# Side chains at the interface of a minibinder and an EamA-like protein

Our target was an EamA-like transporter family protein from Bradyrhizobium.

Target sequence: MDVLQISIAALPFLLSLVSRSSKAIAPCLLASIFTVLLGEEPHRAVVAWCVGVLIAAVALRERLRTI

Starting binder sequence: SEEELKKKLKKVTKAAITAIITTHLITPITILIIEEIAEELKKEGPPEEVEEAKEIAKDIAFIIGAAPLITIIAITGKKMDKIEEELKKLKQ

Predicted starting complex, target first:
């Protein structure tokens, strides 16, 4: 297990925590977990990571807009 | 006032996003530097001992990087919760 992969994969989950929404946190956590699990297949790991980042970004933009 | 609290909440939220991104990036960058140094040291030293030292250094960098990240998440989360609680009281 490589701590570099874990550190990079955690970003979607960590950003989703700012959203304060379990509807965003749960899928971002899953995306981070899949990024780690798929780490030996970098093509798929990048897709999982990007999906997680997109979900987190949408959730954060919506949170900032609705304040 | 309600408007002051909303403005403060937005500011804290933006600060949290920025702080998490910047603080989080330190860890993978440090680990990549450790890997680069280890590859240079393998050219001159015993590669198995260098590899072991590399993995220990990466683990330490991960733990050291995690501490300020956890602290930032906790502090900003607590502050956001407090502001939201005050807003909730004003809207009642």
């Amino acid at each position: 297990m490589d701590v570099l992969q874990i550190s990079i994969a955690a970003l979607p989950f960590l950003l989703s925590l700012v959203s304060r929404s379990s509807k965003a946190i749960a899928p971002c956590l899953l995306a981070s977990i899949f990024t780690v699990l798929l780490g030996e297949e970098p093509h798929r790991a990048v897709v999982a990571w990007c999906v997680g980042v997109l979900i987190a970004a949408v959730a954060l933009r919506e949170r900032l807009r609705t304040i | 006032s309600e408007e002051e609290l909303k403005k403060k909440l937005k500011k804290v939220t933006k600060a949290a996003i920025t702080a998490i991104i910047t603080t989080h990036l330190i860890t993978p960058i440090t680990i990549l530097i450790i890997e680069e140094i280890a590859e240079e040291l393998k050219k001159e030293g015993p590669p198995e001992e260098v590899e072991e030292a590399k993995e220990i250094a990466k683990d330490i960098a991960f733990i050291i990087g995690a501490a300020p990240l956890i602290t930032i998440i906790a502090i900003t989360g607590k502050k956001m919760d407090k502001i939201e609680e005050e807003l909730k009281k004003l809207k009642q």

Every structure and outcome here was a computational prediction, and none was checked by experiment.

## The binder's first helix and the site facing target Arg20

We began in the binder's first helix, with Lys6 to Asp. This mutant was predicted to engage the target far less strongly than the starting design did. Lys6 had only grazed the target's Ile67, yet with Asp there, the binder could no longer be placed reliably on the target. So faint a contact hardly explained the loss. Perhaps the reversed charge mattered, or aspartate's poor fit to helices. We stayed with the starting design.

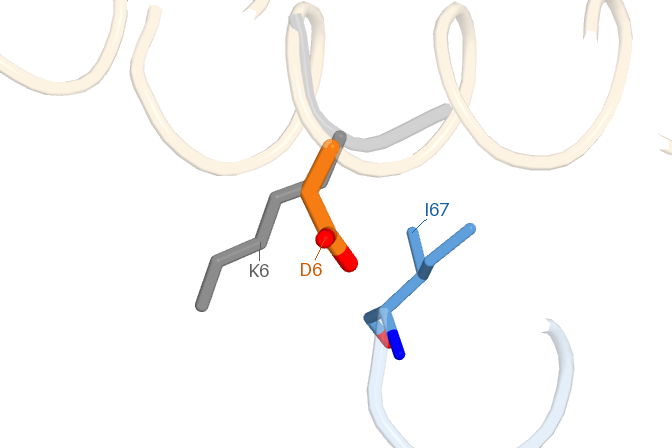
Binder Lys6 to Asp near target Ile67, with the mutant laid onto the earlier pose, the old side chain in gray, the new one in orange and the target in blue. Each close-up shows one of several predicted models, with close polar atoms joined by dashes; the discussion ignores those that don't recur across predictions.

Farther along that helix came His24 to Tyr, and the predicted consequence for complex formation was a gain. His24 had hydrogen-bonded to the backbone of target Ser7 and rested against Leu11 and Leu14. Tyrosine hydrogen-bonded to the backbone at Ser7 and Ile8, and lay against those residues and Leu11, letting go of Leu14. Its larger ring, tipped with a hydroxyl, probably suited a patch where accessible backbone lay beside greasy side chains. This became the best design so far.

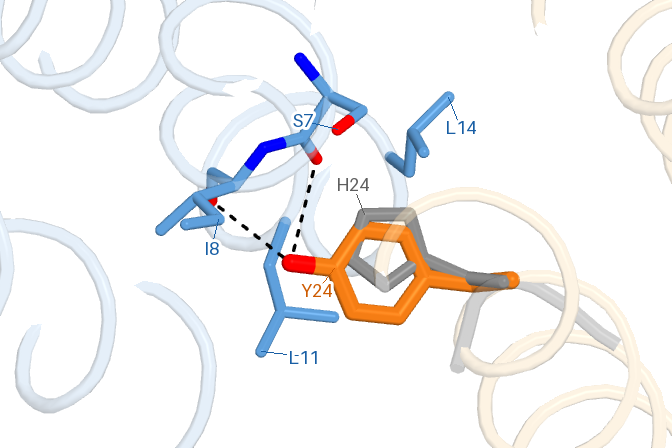
Binder His24 to Tyr, with target Ser7, Ile8, Leu11 and Leu14.

Over on the binder's second helix, what did Asp81 to Lys do to predicted binding? It weakened it greatly. Asp81 had formed a salt bridge with target Arg20, whereas lysine scarcely reached that residue. Neighboring contacts shifted too, with binder Ile73 leaving target Leu17 and binder Met80 leaving target Val18. The likely cause was the exchange of an attractive charge pair for a repulsive one, and Asp81 stayed.

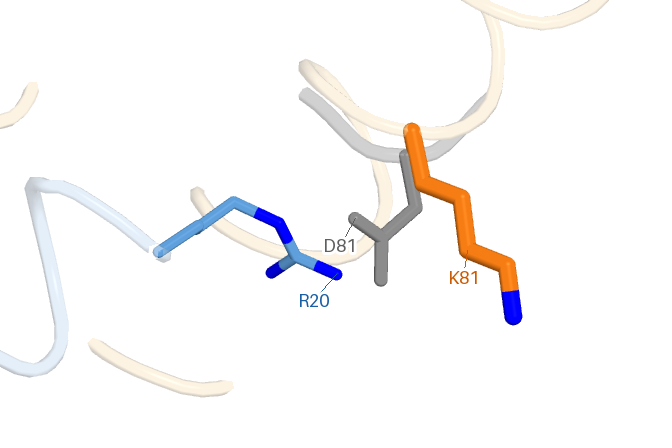
Binder Asp81 to Lys, beside target Arg20.

## The face toward the target's C-terminal end

Back in the first helix, Ile17 to His was swapped into the best design so far, and it severely impaired modelled binding. Ile17 had leaned on target Leu60, a natural pairing of hydrocarbon side chains. With histidine, no dependable complex emerged. A polar ring was presumably costly to bury against a leucine, which offered it no hydrogen-bonding partner. The replacement was dropped.

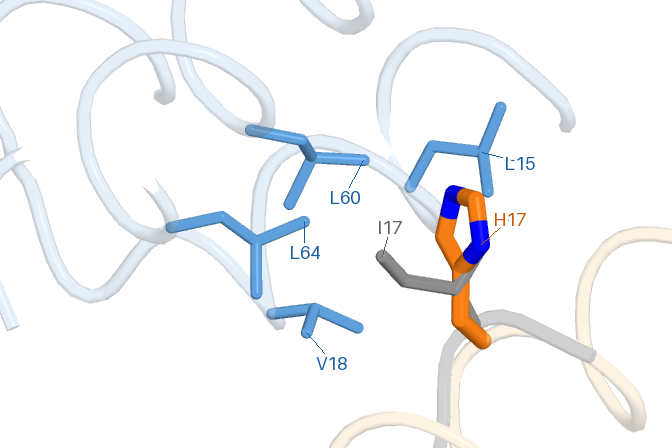
Binder Ile17 to His, laid onto the earlier pose, with target Leu15, Val18, Leu60 and Leu64.

Next was Leu9 to Ile, in the same helix. In terms of predicted binding, this mutant was badly impaired. Leu9 had sat against target Ile67, and the mutant had no well-defined position on the target. Leucine and isoleucine differ only in where they branch, so greasiness alone was evidently not enough. Branching next to the backbone may have spoiled the fit or strained the helix. Leu9 remained.

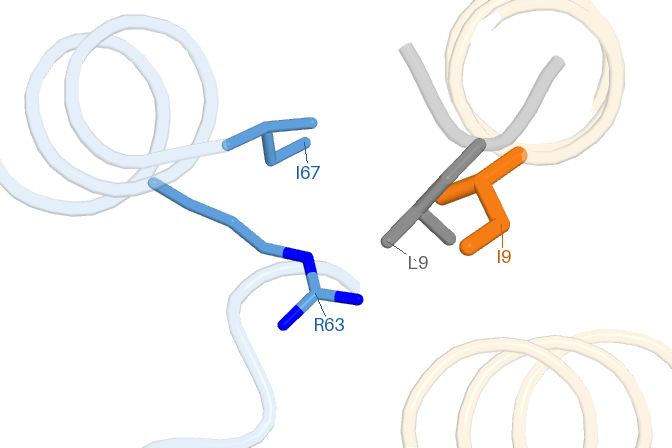
Binder Leu9 to Ile, superimposed on the earlier pose, with target Arg63 and Ile67.

With Lys10 to Pro, one residue along, the binder was expected to bind far less tightly. The lysine had lain against target Leu64 and Ile67, a reminder that its long carbon stem can serve as a nonpolar surface. The proline mutant gave no trustworthy bound arrangement. Proline lacks both that reach and the backbone amide hydrogen that a helix uses, so it plausibly disturbed the contact and the helix together. We kept Lys10.

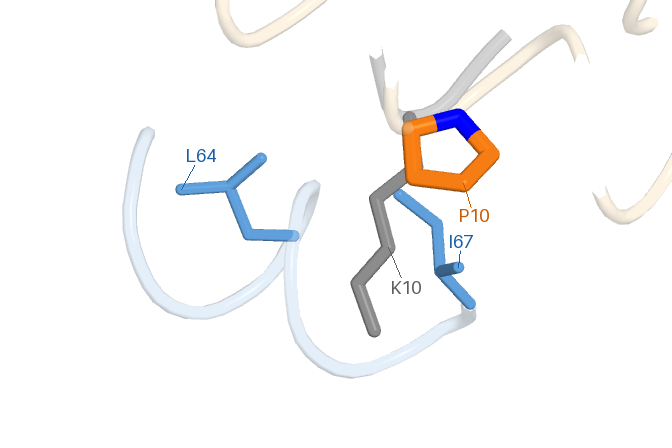
Binder Lys10 to Pro, with target Leu64 and Ile67.

## Aromatic rings along the target's N-terminal stretch

We then returned to binder position 24, with Tyr24 to Phe. This mutant was computed to engage the target far less strongly than the best design so far. Phenylalanine still touched target Ile8 and Leu11 and now met Trp49, but the hydrogen bonds to the backbone of Ser7 and Ile8 were gone. Because the replacement removed only the hydroxyl, the comparison suggested that tyrosine's value depended heavily on that polar anchor. Tyr24 was retained.

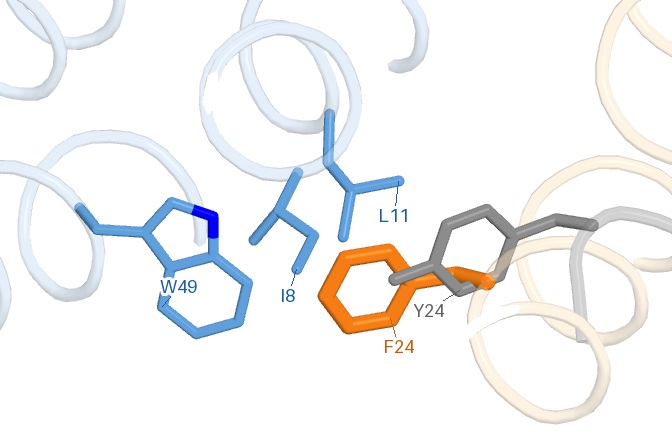
Binder Tyr24 to Phe, with the earlier binder laid onto the new pose, among target Ile8, Leu11 and Trp49.

For Phe62 to His, on the second helix, the modelled consequence for complex formation was a large loss. Phe62 had covered target Val3, Ile6 and Ser7. Histidine met Val3 and Leu4 instead, and binder Ile31 lost its own hold on target Val3. The smaller, more polar ring seemed a poor match for this mostly nonpolar patch, and it was not carried forward.

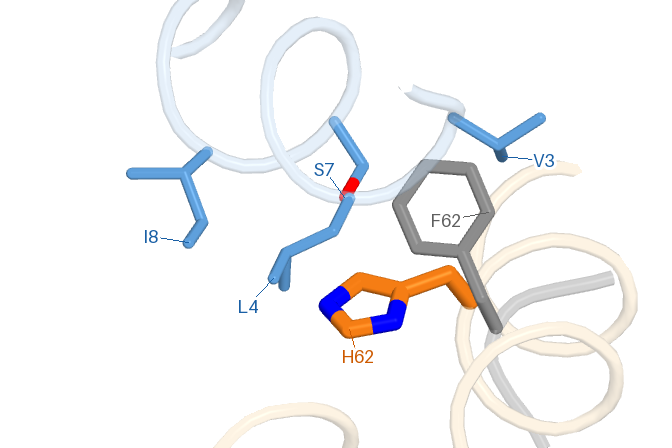
Binder Phe62 to His, with the earlier binder laid onto the new pose, among target Val3, Leu4, Ser7 and Ile8.

## Long, flexible side chains around the interface

Farther along the second helix, what Met80 to Gln did to predicted binding was strengthen it. Methionine had simply rested on target Val18. Glutamine hydrogen-bonded to the backbone of Val18 and to target Arg20, and also nestled against that arginine. Its amide probably suited this spot, where the target's helix gave way to a loop and offered polar partners.

Elsewhere, the backbone of binder Gly77 gained a hydrogen bond to target Arg20, and binder Thr27 and Pro28 met target Ser7 and Ile8, respectively, while binder Ile21 parted from target Leu15. The best design so far now carried Tyr24 and Gln80.

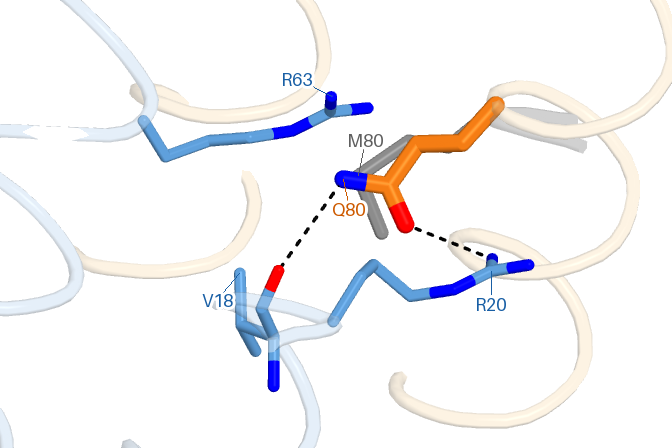
Binder Met80 to Gln, with target Val18, Arg20 and Arg63.

Swapped into that design, Lys58 to Leu, also in the second helix, impaired computed binding. Lys58 had made a salt bridge with target Asp2 while touching Val3. Leucine preserved the Val3 contact but had no charge to offer Asp2, which was the likeliest reason for the decline. The lysine may also have offset binder Glu35, whose negative charge lay near that same aspartate. Lys58 stayed.

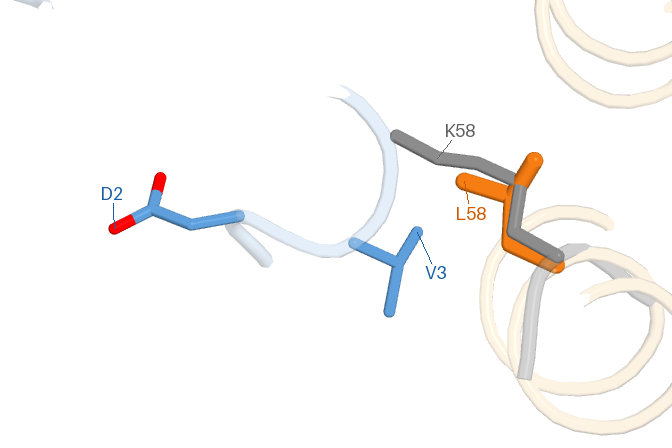
Binder Lys58 to Leu, with target Asp2 and Val3.

Then came Lys14 to Arg, in the first helix. As far as predicted binding went, this mutant was essentially unchanged. Either side chain lay along target Leu64, so a long stem with a positive tip apparently served in both forms. Binder Gln80 no longer pressed against target Arg20, with no clear overall cost. Without a gain, the design kept Lys14.

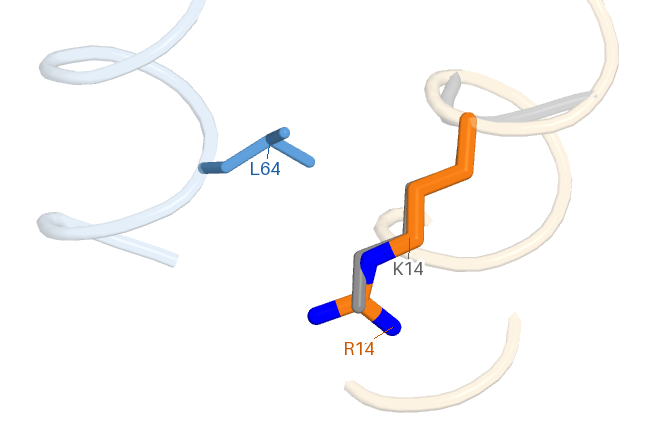
Binder Lys14 to Arg, beside target Leu64.

## Nonpolar contacts along both helices

With Phe62 to Leu, the binder was expected to bind less tightly. Leucine reached the same target residues as phenylalanine, namely Val3, Ile6 and Ser7, so the identity of the partners did not explain the difference. The broad ring may simply have covered them better. The setback was milder than histidine's had been, which fitted a preference for both bulk and nonpolar character. Phe62 held its place.

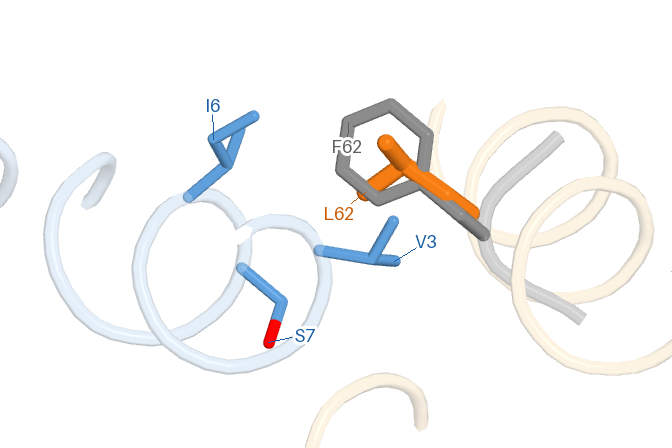
Binder Phe62 to Leu, with target Val3, Ile6 and Ser7.

In the first helix, the Leu9 to Val mutant was predicted to engage the target much less strongly than the best design so far. Where leucine had touched target Ile67, valine left the binder without a credible docking position. Valine is shorter than leucine and, like isoleucine, branches right beside the backbone. Taken together, those mutants hinted that this position depended on leucine's shape or its greater comfort in a helix. Leu9 was kept again.

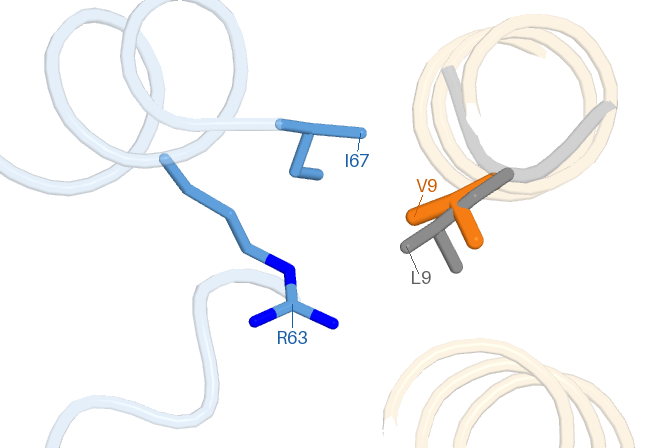
Binder Leu9 to Val, with target Arg63 and Ile67.

About two turns along came Ile17 to Pro, and its computed effect on complex formation was a large loss. Proline still touched target Leu60, as isoleucine had. However, binder Lys10 came away from target Leu64, and binder Pro28 from target Ile8. Losses on either side of the replacement suggested a distorted helix, which the surviving local contact could not make up for. Ile17 remained.

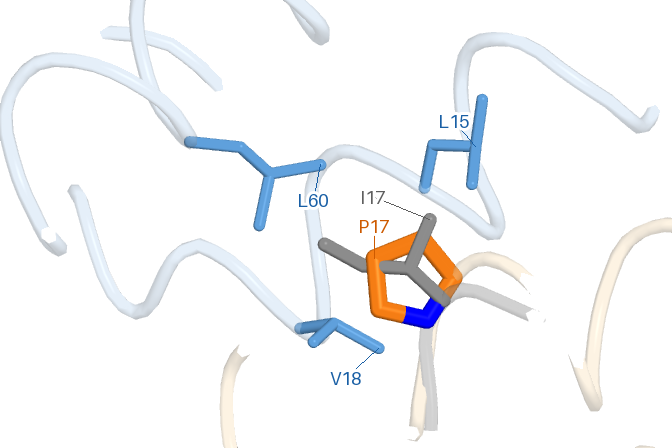
Binder Ile17 to Pro, with target Leu15, Val18 and Leu60.

What did Leu69 to Glu, in the second helix, do to modelled binding? It weakened it. Both side chains lay against target Leu14, so no partner was lost. The difference was probably chemical: a carboxylate beside a leucine gives up some of its surrounding water and receives no opposite charge in return. This replacement was set aside.

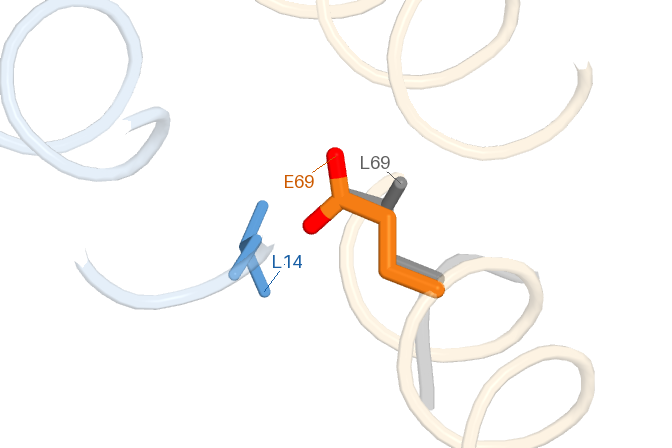
Binder Leu69 to Glu, beside target Leu14.

Introduced into the first helix of the best design so far, Ala16 to Ile sharply reduced predicted binding. Alanine's methyl group had tucked against target Val18, and with isoleucine the binder's placement became uncertain. The larger, branched side chain may have had too little room, although without a reliable structure a clash remained a guess. Ala16 stayed.

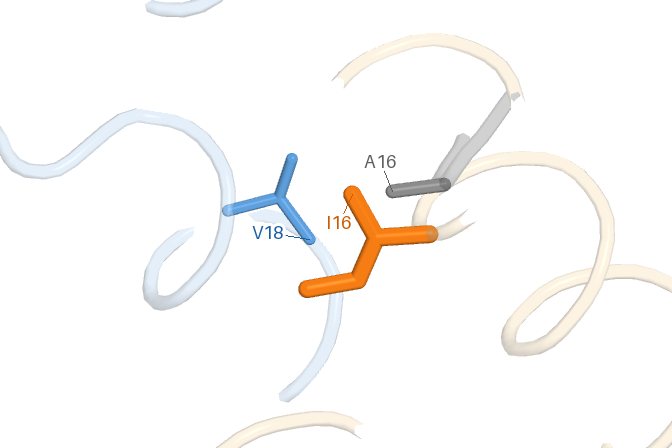
Binder Ala16 to Ile, laid onto the earlier pose, beside target Val18.

## The interface as a whole

The best design overall carried His24 to Tyr and Met80 to Gln. It was predicted to bind far better than the starting design, with a confidently modelled interface.

Final binder sequence: SEEELKKKLKKVTKAAITAIITTYLITPITILIIEEIAEELKKEGPPEEVEEAKEIAKDIAFIIGAAPLITIIAITGKKQDKIEEELKKLKQ

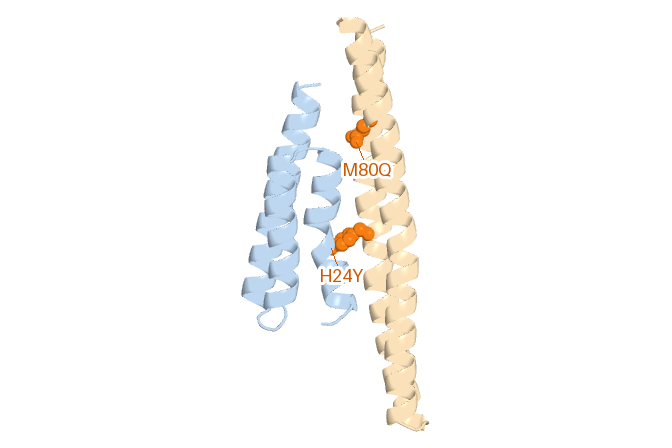
The whole final complex, with the target in pale blue, the binder in pale orange, and binder Tyr24 and Gln80 as orange spheres.

So what did this target want from a binder? The predictions favored a closely fitted nonpolar face. On the first helix, that meant leucine at position 9 against target Ile67, a small alanine at 16 against Val18, and isoleucine at 17 against Leu60. On the second, it meant a broad nonpolar ring at 62 over target Val3, Ile6 and Ser7, and leucine at 69 against Leu14. Long side chains at binder positions 10 and 14 lay along target Leu64, and at 14 lysine and arginine served about equally.

The predictions also favored polar groups where the target could answer them: a tyrosine hydroxyl at binder position 24 for the target backbone around Ile8, and a glutamine amide at 80 for the Val18 backbone and Arg20. They preferred complementary charges, with binder Lys58 facing target Asp2 and binder Asp81 facing target Arg20.

They argued against giving up those hydrogen bonds and salt bridges, and against putting histidine or glutamate on the nonpolar patches. In the binder's first helix, they also disfavored aspartate at 6, proline at 10 or 17, and side chains that branch beside the backbone at 9 or 16.